Biochemist: The target is a DUF2314 domain-containing protein from Gammaproteobacteria.

Target sequence: MNKIIGLILLALAACSSFAEERDTNEIVNVHEQDVAMNAAMLHANQSLETFIERLQNPQEGDSDFALKVKISDEHGVEHFWVTNIAITPDGFEGVVANEARTVEVVDIGHKIKFARDLVSDWSYDSHGVKQGAFTLRVLLKMMPEDQAAYYRKTVGWD

Starting minibinder: MKKIYLKEFPGGIEIDLEKYTEKQRKFFLKYVKRIAKKSGNKEISSLTEEELENKPDEVYIPY

Computed backbone of the complex, before any changes:
Amino acid sequence: MNKIIGLILLALAACSSFAEERDTNEIVNVHEQDVAMNAAMLHANQSLETFIERLQNPQEGDSDFALKVKISDEHGVEHFWVTNIAITPDGFEGVVANEARTVEVVDIGHKIKFARDLVSDWSYDSHGVKQGAFTLRVLLKMMPEDQAAYYRKTVGWD
Amino acid sequence: MKKIYLKEFPGGIEIDLEKYTEKQRKFFLKYVKRIAKKSGNKEISSLTEEELENKPDEVYIPY
Repeated sequence: MNKIIGLILLALAACSSFAEERDTNEIVNVHEQDVAMNAAMLHANQSLETFIERLQNPQEGDSDFALKVKISDEHGVEHFWVTNIAITPDGFEGVVANEARTVEVVDIGHKIKFARDLVSDWSYDSHGVKQGAFTLRVLLKMMPEDQAAYYRKTVGWD
Repeated sequence: MKKIYLKEFPGGIEIDLEKYTEKQRKFFLKYVKRIAKKSGNKEISSLTEEELENKPDEVYIPY
């Protein structure tokens, strides 16, 4: 644990200042966005127990339980929000809530089953405040502030 | 007007590129192509940024 943290800090110290690389700002910004998105998906998957516990023990004011799931076929990889979530022995089942544009194996309205490790986000509302939605939080960072503020208010974060 | 949709919420989020500054549009279009490439979406990933910005059809991002 400490050796890994020390190694990371040493690598950052070797780069005296990231401010000195401002000419690569757009490349770093795209990379930072991609890193942040991957971290959000991992965090969502690693925190699935929070979603599961609440799904199984819903409280007054809870609604709109949904999972974002990674689906692959020979045409590519695509993430879908899935609603009407139920727990199964091998993961989850639910109804696809987005239109497919890359994969052909599923589409909006299909009832599907999927393994826990394919989950890339989760969300539910608690008294009008969206919980989880870690990938949405990252996507708002790339929007103009007035548009991001609109969506933050819409989901109860302001 | 260019319609680009993120798969947030059932129904998506519509992005209006005309409301972005030129710097924001370039960043957004680069990011769209990056995720399209990672996802295997050859229709989107094979386009230049100019072609993507001017695409007449709706564009859905695989997130």

Every structure and every effect on binding discussed here comes from a computer model, not from an experiment.

In the first trial, is the binder substitution Gly12Asp predicted to leave binding intact?

Structural biologist: Yes, and to improve it greatly. The binder's loop residue Gly12 has no steady contact, and aspartate only grazes target Asn98. Nearby, binder Lys7 trades a hydrogen bond to the backbone of target Glu99 for one to that of His79, Glu8 gains a backbone hydrogen bond to target Asn98, and Phe9 meets target Asp64, though Ile13 leaves target Met143. I infer that replacing a flexible glycine settles the loop. This variant becomes the reference, the best design so far and the basis for further substitutions.

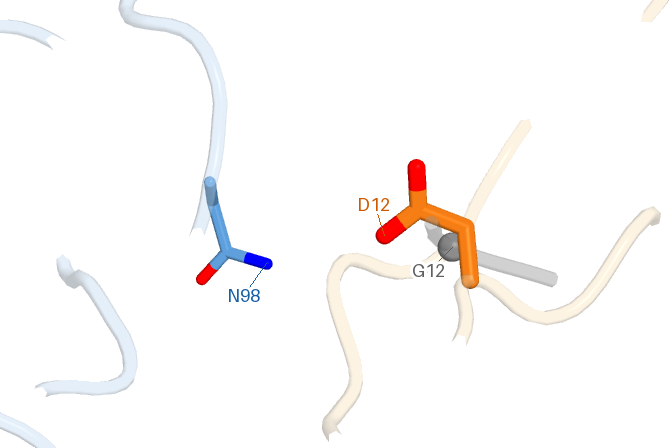
Gly12Asp beside target Asn98, with the old side chain gray, the new one orange and target residues blue. These views use one predicted model apiece and draw its polar contacts as dashes; the discussion ignores those that don't recur across predictions.

Biochemist: Does Tyr20Leu lose or gain predicted affinity relative to the reference?

Structural biologist: Neither. The binder's loop residue Tyr20 rests against target Pro144, and so does leucine. A nonpolar surface seems sufficient there, without the ring or hydroxyl. Tyrosine stays.

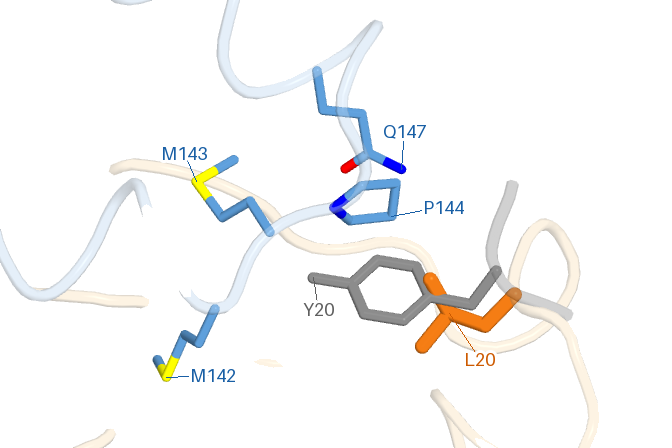
Tyr20Leu with target Met142, Met143, Pro144 and Gln147.

Biochemist: Does Lys30Leu hurt or help binding in the model?

Structural biologist: It makes little difference. Lys30, in the binder's first helix, forms a salt bridge with target Glu26, whereas leucine merely brushes target Val30. That charge pair appears dispensable, but the swap offers no advantage and is dropped.

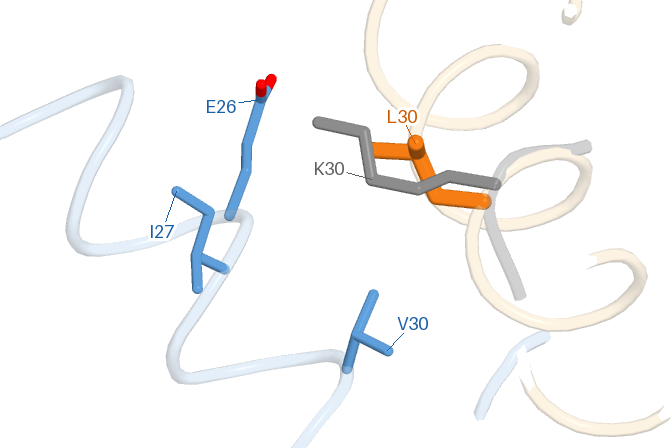
Lys30Leu with target Glu26, Ile27 and Val30.

Biochemist: What does Ile13Asp do to computed affinity?

Structural biologist: It lowers it sharply. Ile13, on the binder's second strand, lies against target Tyr151. With aspartate the model cannot place the binder reliably, so there are no new contacts to interpret. Putting a charge against a hydrophobic surface is the likely problem. Isoleucine stays.

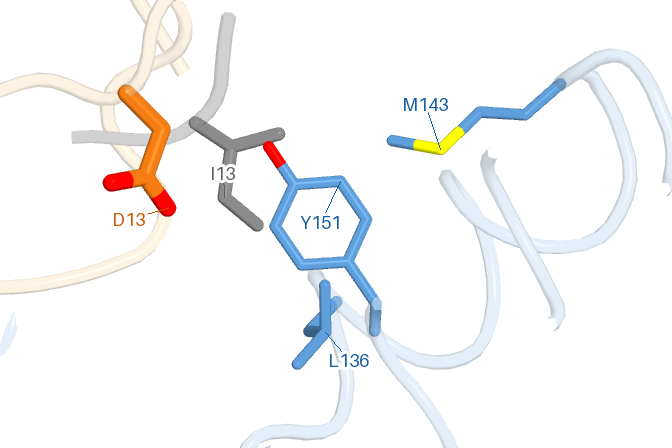
Ile13Asp with target Leu136, Met143 and Tyr151.

Biochemist: Is the Lys23Arg variant expected to retain less affinity than the reference?

Structural biologist: No, about the same. Lys23, in the binder's first helix, hardly reaches target Glu26, and arginine finds no lasting partner. The position looks peripheral, and the reference is unchanged.

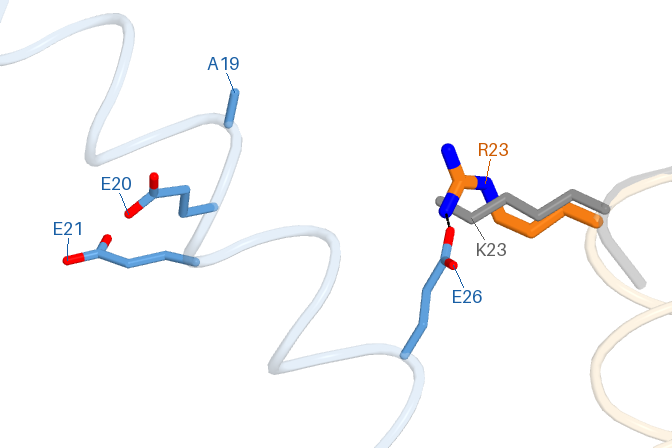
Lys23Arg with target Ala19, Glu20, Glu21 and Glu26.

Biochemist: Would Glu14Val hurt the binder's modelled grip?

Structural biologist: No, it should hold steady. Glu14, on the binder's second strand, hydrogen bonds to target Tyr151 through its backbone. Valine preserves that bond and adds a backbone bond to target Gln147, without evident benefit. Glutamate stays.

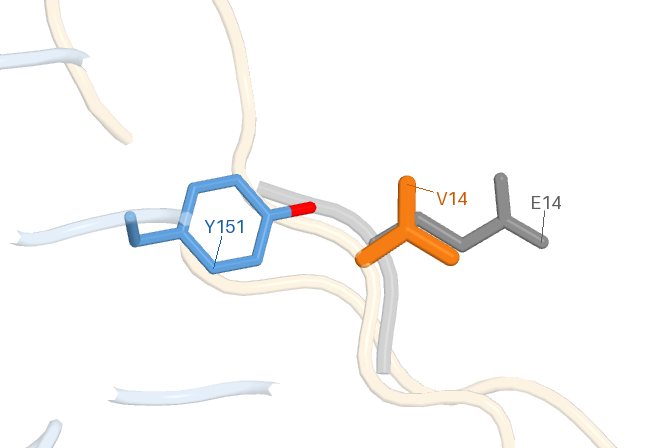
Glu14Val beside target Tyr151.

Biochemist: Does Ser39Thr leave predicted binding intact?

Structural biologist: Yes, and it improves it. Ser39, in the binder's first helix, makes a backbone-to-backbone hydrogen bond with Val77 on a target strand. Threonine keeps the bond and also nestles against the valine, while binder Tyr60 gains a hydrogen bond to target Arg101. The extra methyl group plausibly supplies a snug nonpolar fit. Thr39 joins Asp12 in the reference.

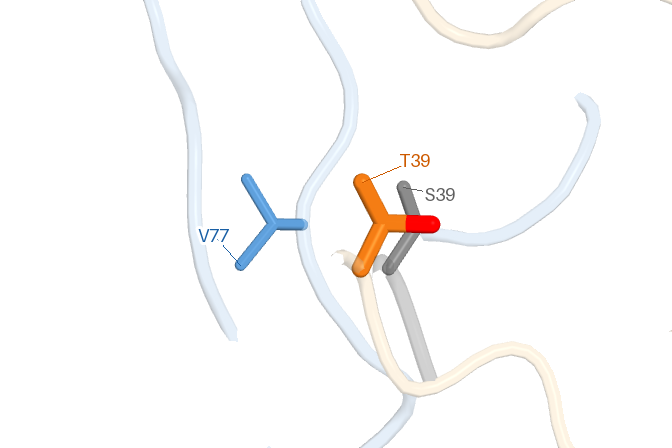
Ser39Thr beside target Val77.

Biochemist: On this new reference, does Glu14Val lose or gain computed affinity?

Structural biologist: Again neither. Both residues make the backbone hydrogen bond to target Tyr151, which needs no particular side chain. Contacts shift around binder Lys7 and Phe9 with no net effect, and valine is not adopted.

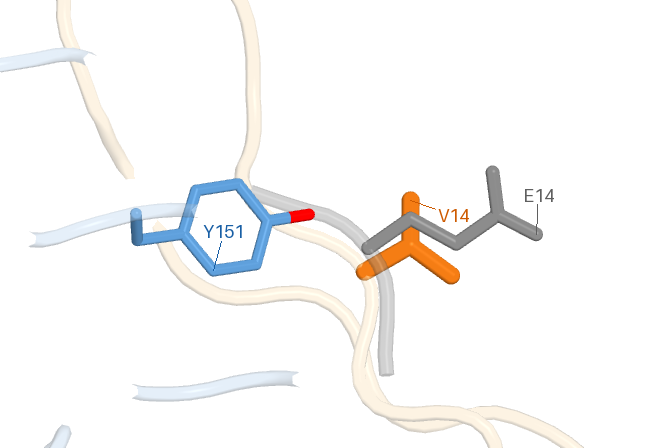
Glu14Val on the Thr39 background, beside target Tyr151.

Biochemist: Is Tyr63Gly predicted to hurt or help?

Structural biologist: It hurts badly. The binder's terminal Tyr63 packs against target Met37, Met41 and His79. Glycine gives up all of this and makes only a backbone hydrogen bond to target Lys68. Binder Lys7 and Tyr60 also lose their hydrogen bonds to target His79 and Arg101. Methionines make good partners for an aromatic ring, so the tyrosine probably anchors this end of the binder. It stays.

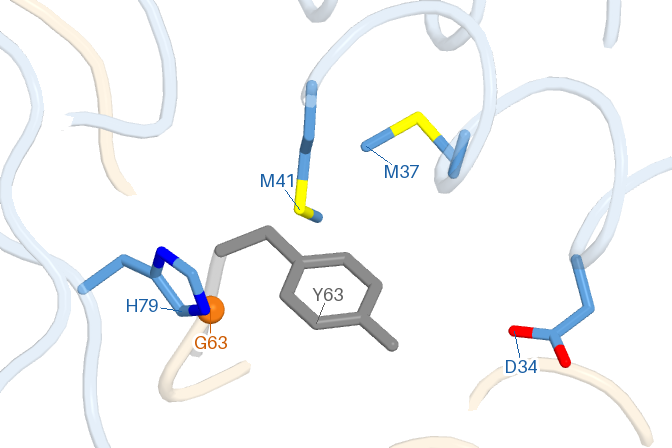
Tyr63Gly with target Asp34, Met37, Met41 and His79.

Biochemist: What is Lys26Glu expected to do to affinity?

Structural biologist: Leave it about unchanged. Lys26, in the binder's first helix, sits near the positive target Arg22, and its replacement sits near the target's own negative Glu26. The reversal seems to exchange one repulsion for another, and it is not kept.

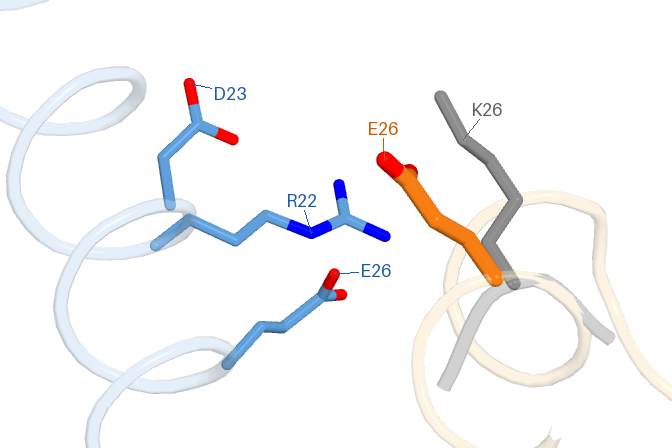
Binder Lys26Glu with target Arg22, Asp23 and Glu26.

Biochemist: Does the Lys38Tyr variant retain less predicted affinity than the reference?

Structural biologist: Yes, far less. Lys38, in the binder's first helix, forms a salt bridge with target Asp34 and a hydrogen bond with target Asn38. Tyrosine only skims that asparagine, and binder Phe27 loses its packing against target Asn29 and Met142. The bulky ring may disturb how the helix sits, though this trial cannot separate that from the lost polar contacts. Lysine stays.

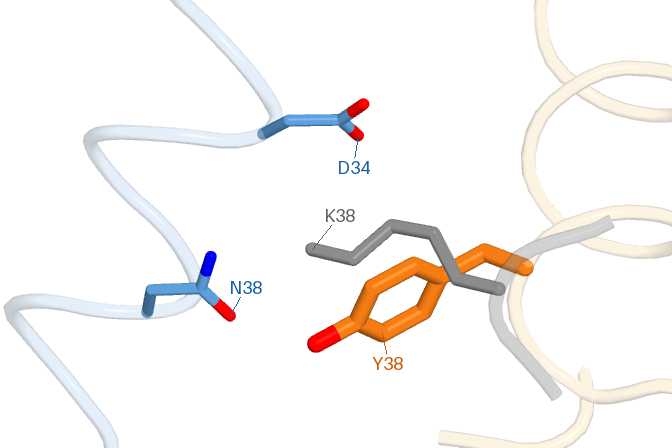
Lys38Tyr with target Asp34 and Asn38.

Biochemist: Would Leu6Trp weaken the grip in the model?

Structural biologist: No, it would strengthen it greatly. Leu6, on the binder's first strand, packs only against target Leu139. Tryptophan keeps that contact and extends to target Met37 and Thr135, bridging two helices. The large ring appears to fill space that leucine leaves open. Binder Glu8 also gains packing on target Trp81 while losing its bond to Asn98, and binder Ile15 leaves target Met143. Trp6 enters the reference.

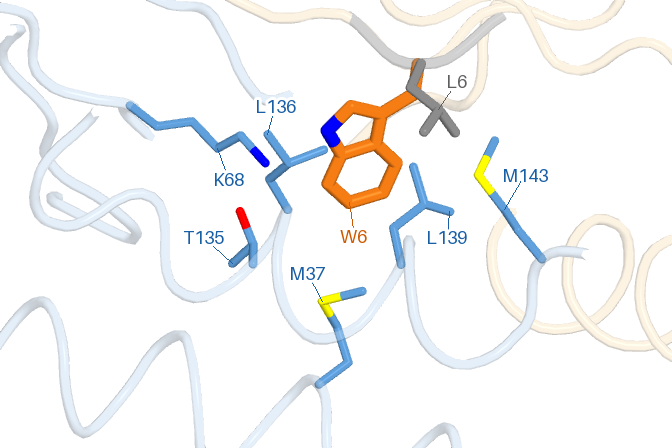
Leu6Trp with target Met37, Lys68, Thr135, Leu136, Leu139 and Met143.

Biochemist: Does Lys38Ala leave computed binding intact?

Structural biologist: Yes, essentially untouched. In the current reference, binder Lys38 only grazes target Asp34 and Asn38, and alanine makes no steady contact. Lysine is thus dispensable here, which suggests that tyrosine's bulk caused the earlier loss, although the two trials have different backgrounds. The reference is unchanged.

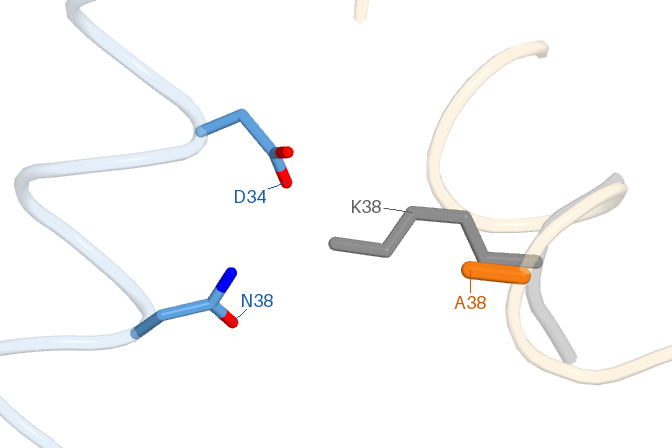
Lys38Ala with target Asp34 and Asn38.

Biochemist: Is Glu14Leu predicted to lose or gain affinity?

Structural biologist: Neither. Leucine makes the same backbone hydrogen bond to target Tyr151 as binder Glu14. Together with the valine trials, this suggests the position contributes through its main chain. Glutamate stays.

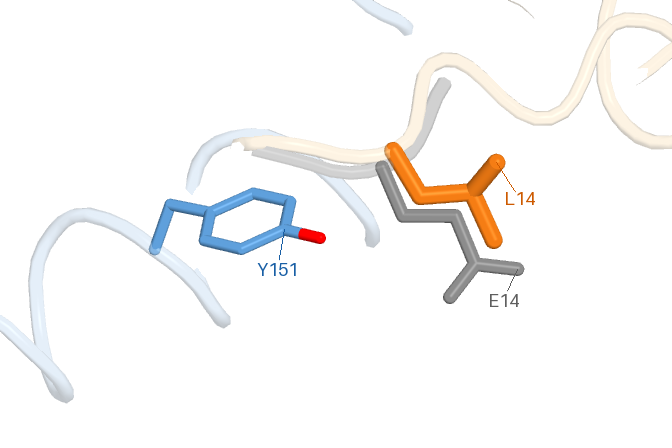
Glu14Leu beside target Tyr151.

Biochemist: Does Thr39Lys hurt or help modelled binding?

Structural biologist: It hurts. Lysine keeps both the backbone bond and the packing that binder Thr39 has with target Val77, and adds a hydrogen bond to target His79. Binder Glu58 even gains a salt bridge with target Arg101. These contacts do not explain the decline; perhaps a compact, branched side chain fits better than a long, flexible one. Threonine stays.

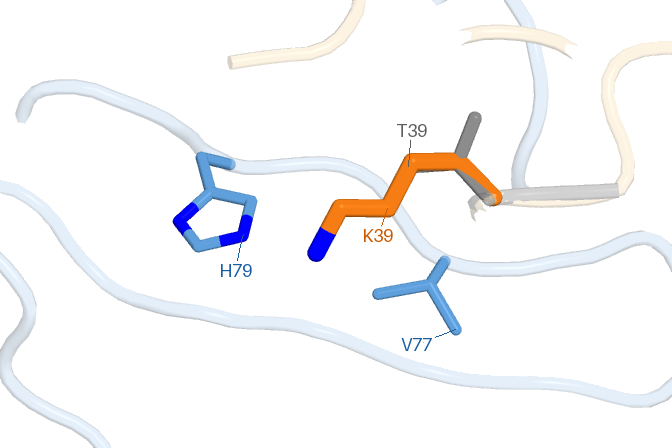
Thr39Lys with target Val77 and His79.

Biochemist: What does Pro62Asn do to predicted affinity?

Structural biologist: It leaves it much the same. Pro62, in the binder's tail, shares a backbone-to-backbone hydrogen bond with target His79. Asparagine retains it, packs against target Glu78, and hydrogen bonds to target Thr102 and the backbone of target Val77. Meanwhile binder Asn41 loses its own bond to Thr102, and binder Gln24 leaves target Pro144. The gains and losses may cancel, and proline stays.

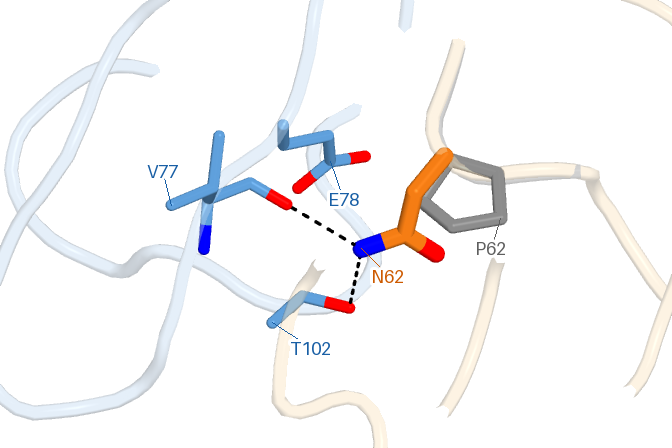
Pro62Asn with target Val77, Glu78 and Thr102.

Biochemist: Is the Glu8Lys variant expected to retain less affinity?

Structural biologist: Yes, it retains less. The binder's loop residue Glu8 packs against target Trp81 and Leu136, whereas lysine only brushes target Trp81 and Asn98. Binder Trp6 also loses target Thr135, and binder Gln24 and Asn41 lose contacts farther away. Poorer seating of the loop is a plausible cause, perhaps worsened by placing a positive charge near target lysines. Glutamate stays.

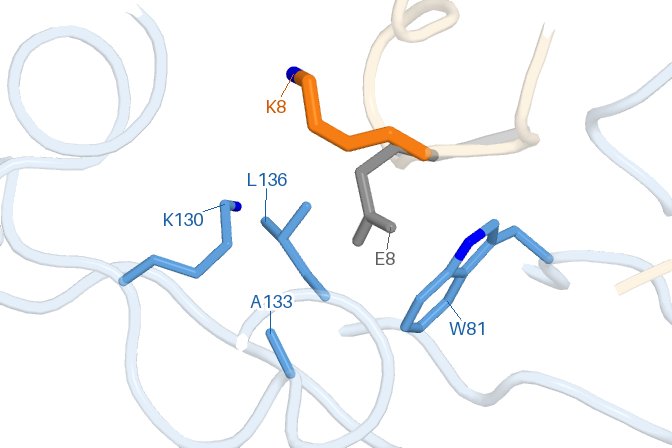
Glu8Lys with target Trp81, Lys130, Ala133 and Leu136.

Biochemist: Would Lys30Tyr hurt the predicted grip?

Structural biologist: No, it should hold steady. Tyrosine replaces the salt bridge between binder Lys30 and target Glu26 with packing against target Glu26, Ile27 and Val30. Neighbouring binder Tyr31 shifts from target Asp34 to Val30. Since lysine, leucine and tyrosine fare alike, the position appears permissive. Lysine stays.

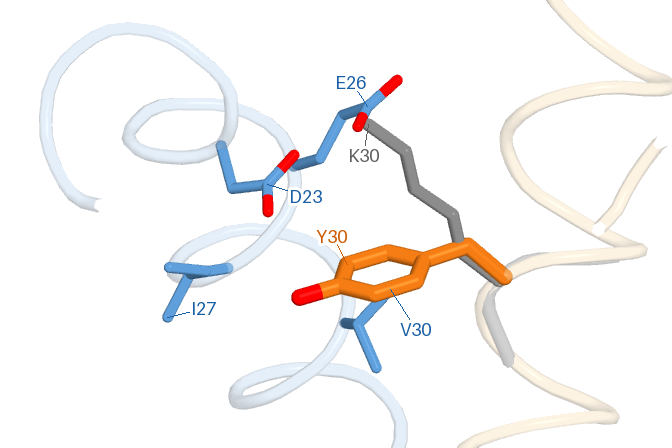
Lys30Tyr with target Asp23, Glu26, Ile27 and Val30.

Biochemist: Which design is best overall?

Structural biologist: The one carrying Leu6Trp/Gly12Asp/Ser39Thr. It is predicted to bind far better than the starting design, with a confidently modelled interface.

Final sequence: MKKIYWKEFPGDIEIDLEKYTEKQRKFFLKYVKRIAKKTGNKEISSLTEEELENKPDEVYIPY

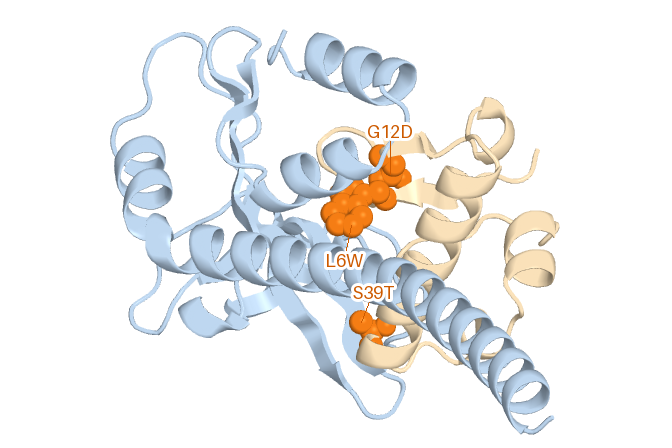
The whole final complex, with the target pale blue, the binder pale orange and the side chains that differ from the start as orange spheres.

Biochemist: What does this target want from a binder?

Structural biologist: The predictions favor well-fitted nonpolar side chains at a few anchors: tryptophan at binder position 6 against target Met37, Thr135 and Leu139, isoleucine at 13 against target Leu136, Leu139 and Tyr151, and tyrosine at 63 against target Met37 and Met41. They also favor threonine at 39 beside target Val77, glutamate at 8 against target Trp81 and Leu136, and aspartate over glycine at 12, probably for loop shape.

Other binder residues carry much of the modelled interface but are never varied. Phe27, Phe28 and Tyr31 surround target Met142, Phe9 lies against target Trp81 and its neighbours, and Lys7 and Arg34 form salt bridges with target Glu78 and Asp34, respectively.

Binder positions 14 and 62 contribute backbone hydrogen bonds and tolerate the replacements tried, as do the side-chain positions 20, 23, 26 and 30. The predictions argue against aspartate at 13, removing the ring at 63, tyrosine at 38, and lysine at 8 or 39. Extra hydrogen bonds alone do not reliably improve computed binding.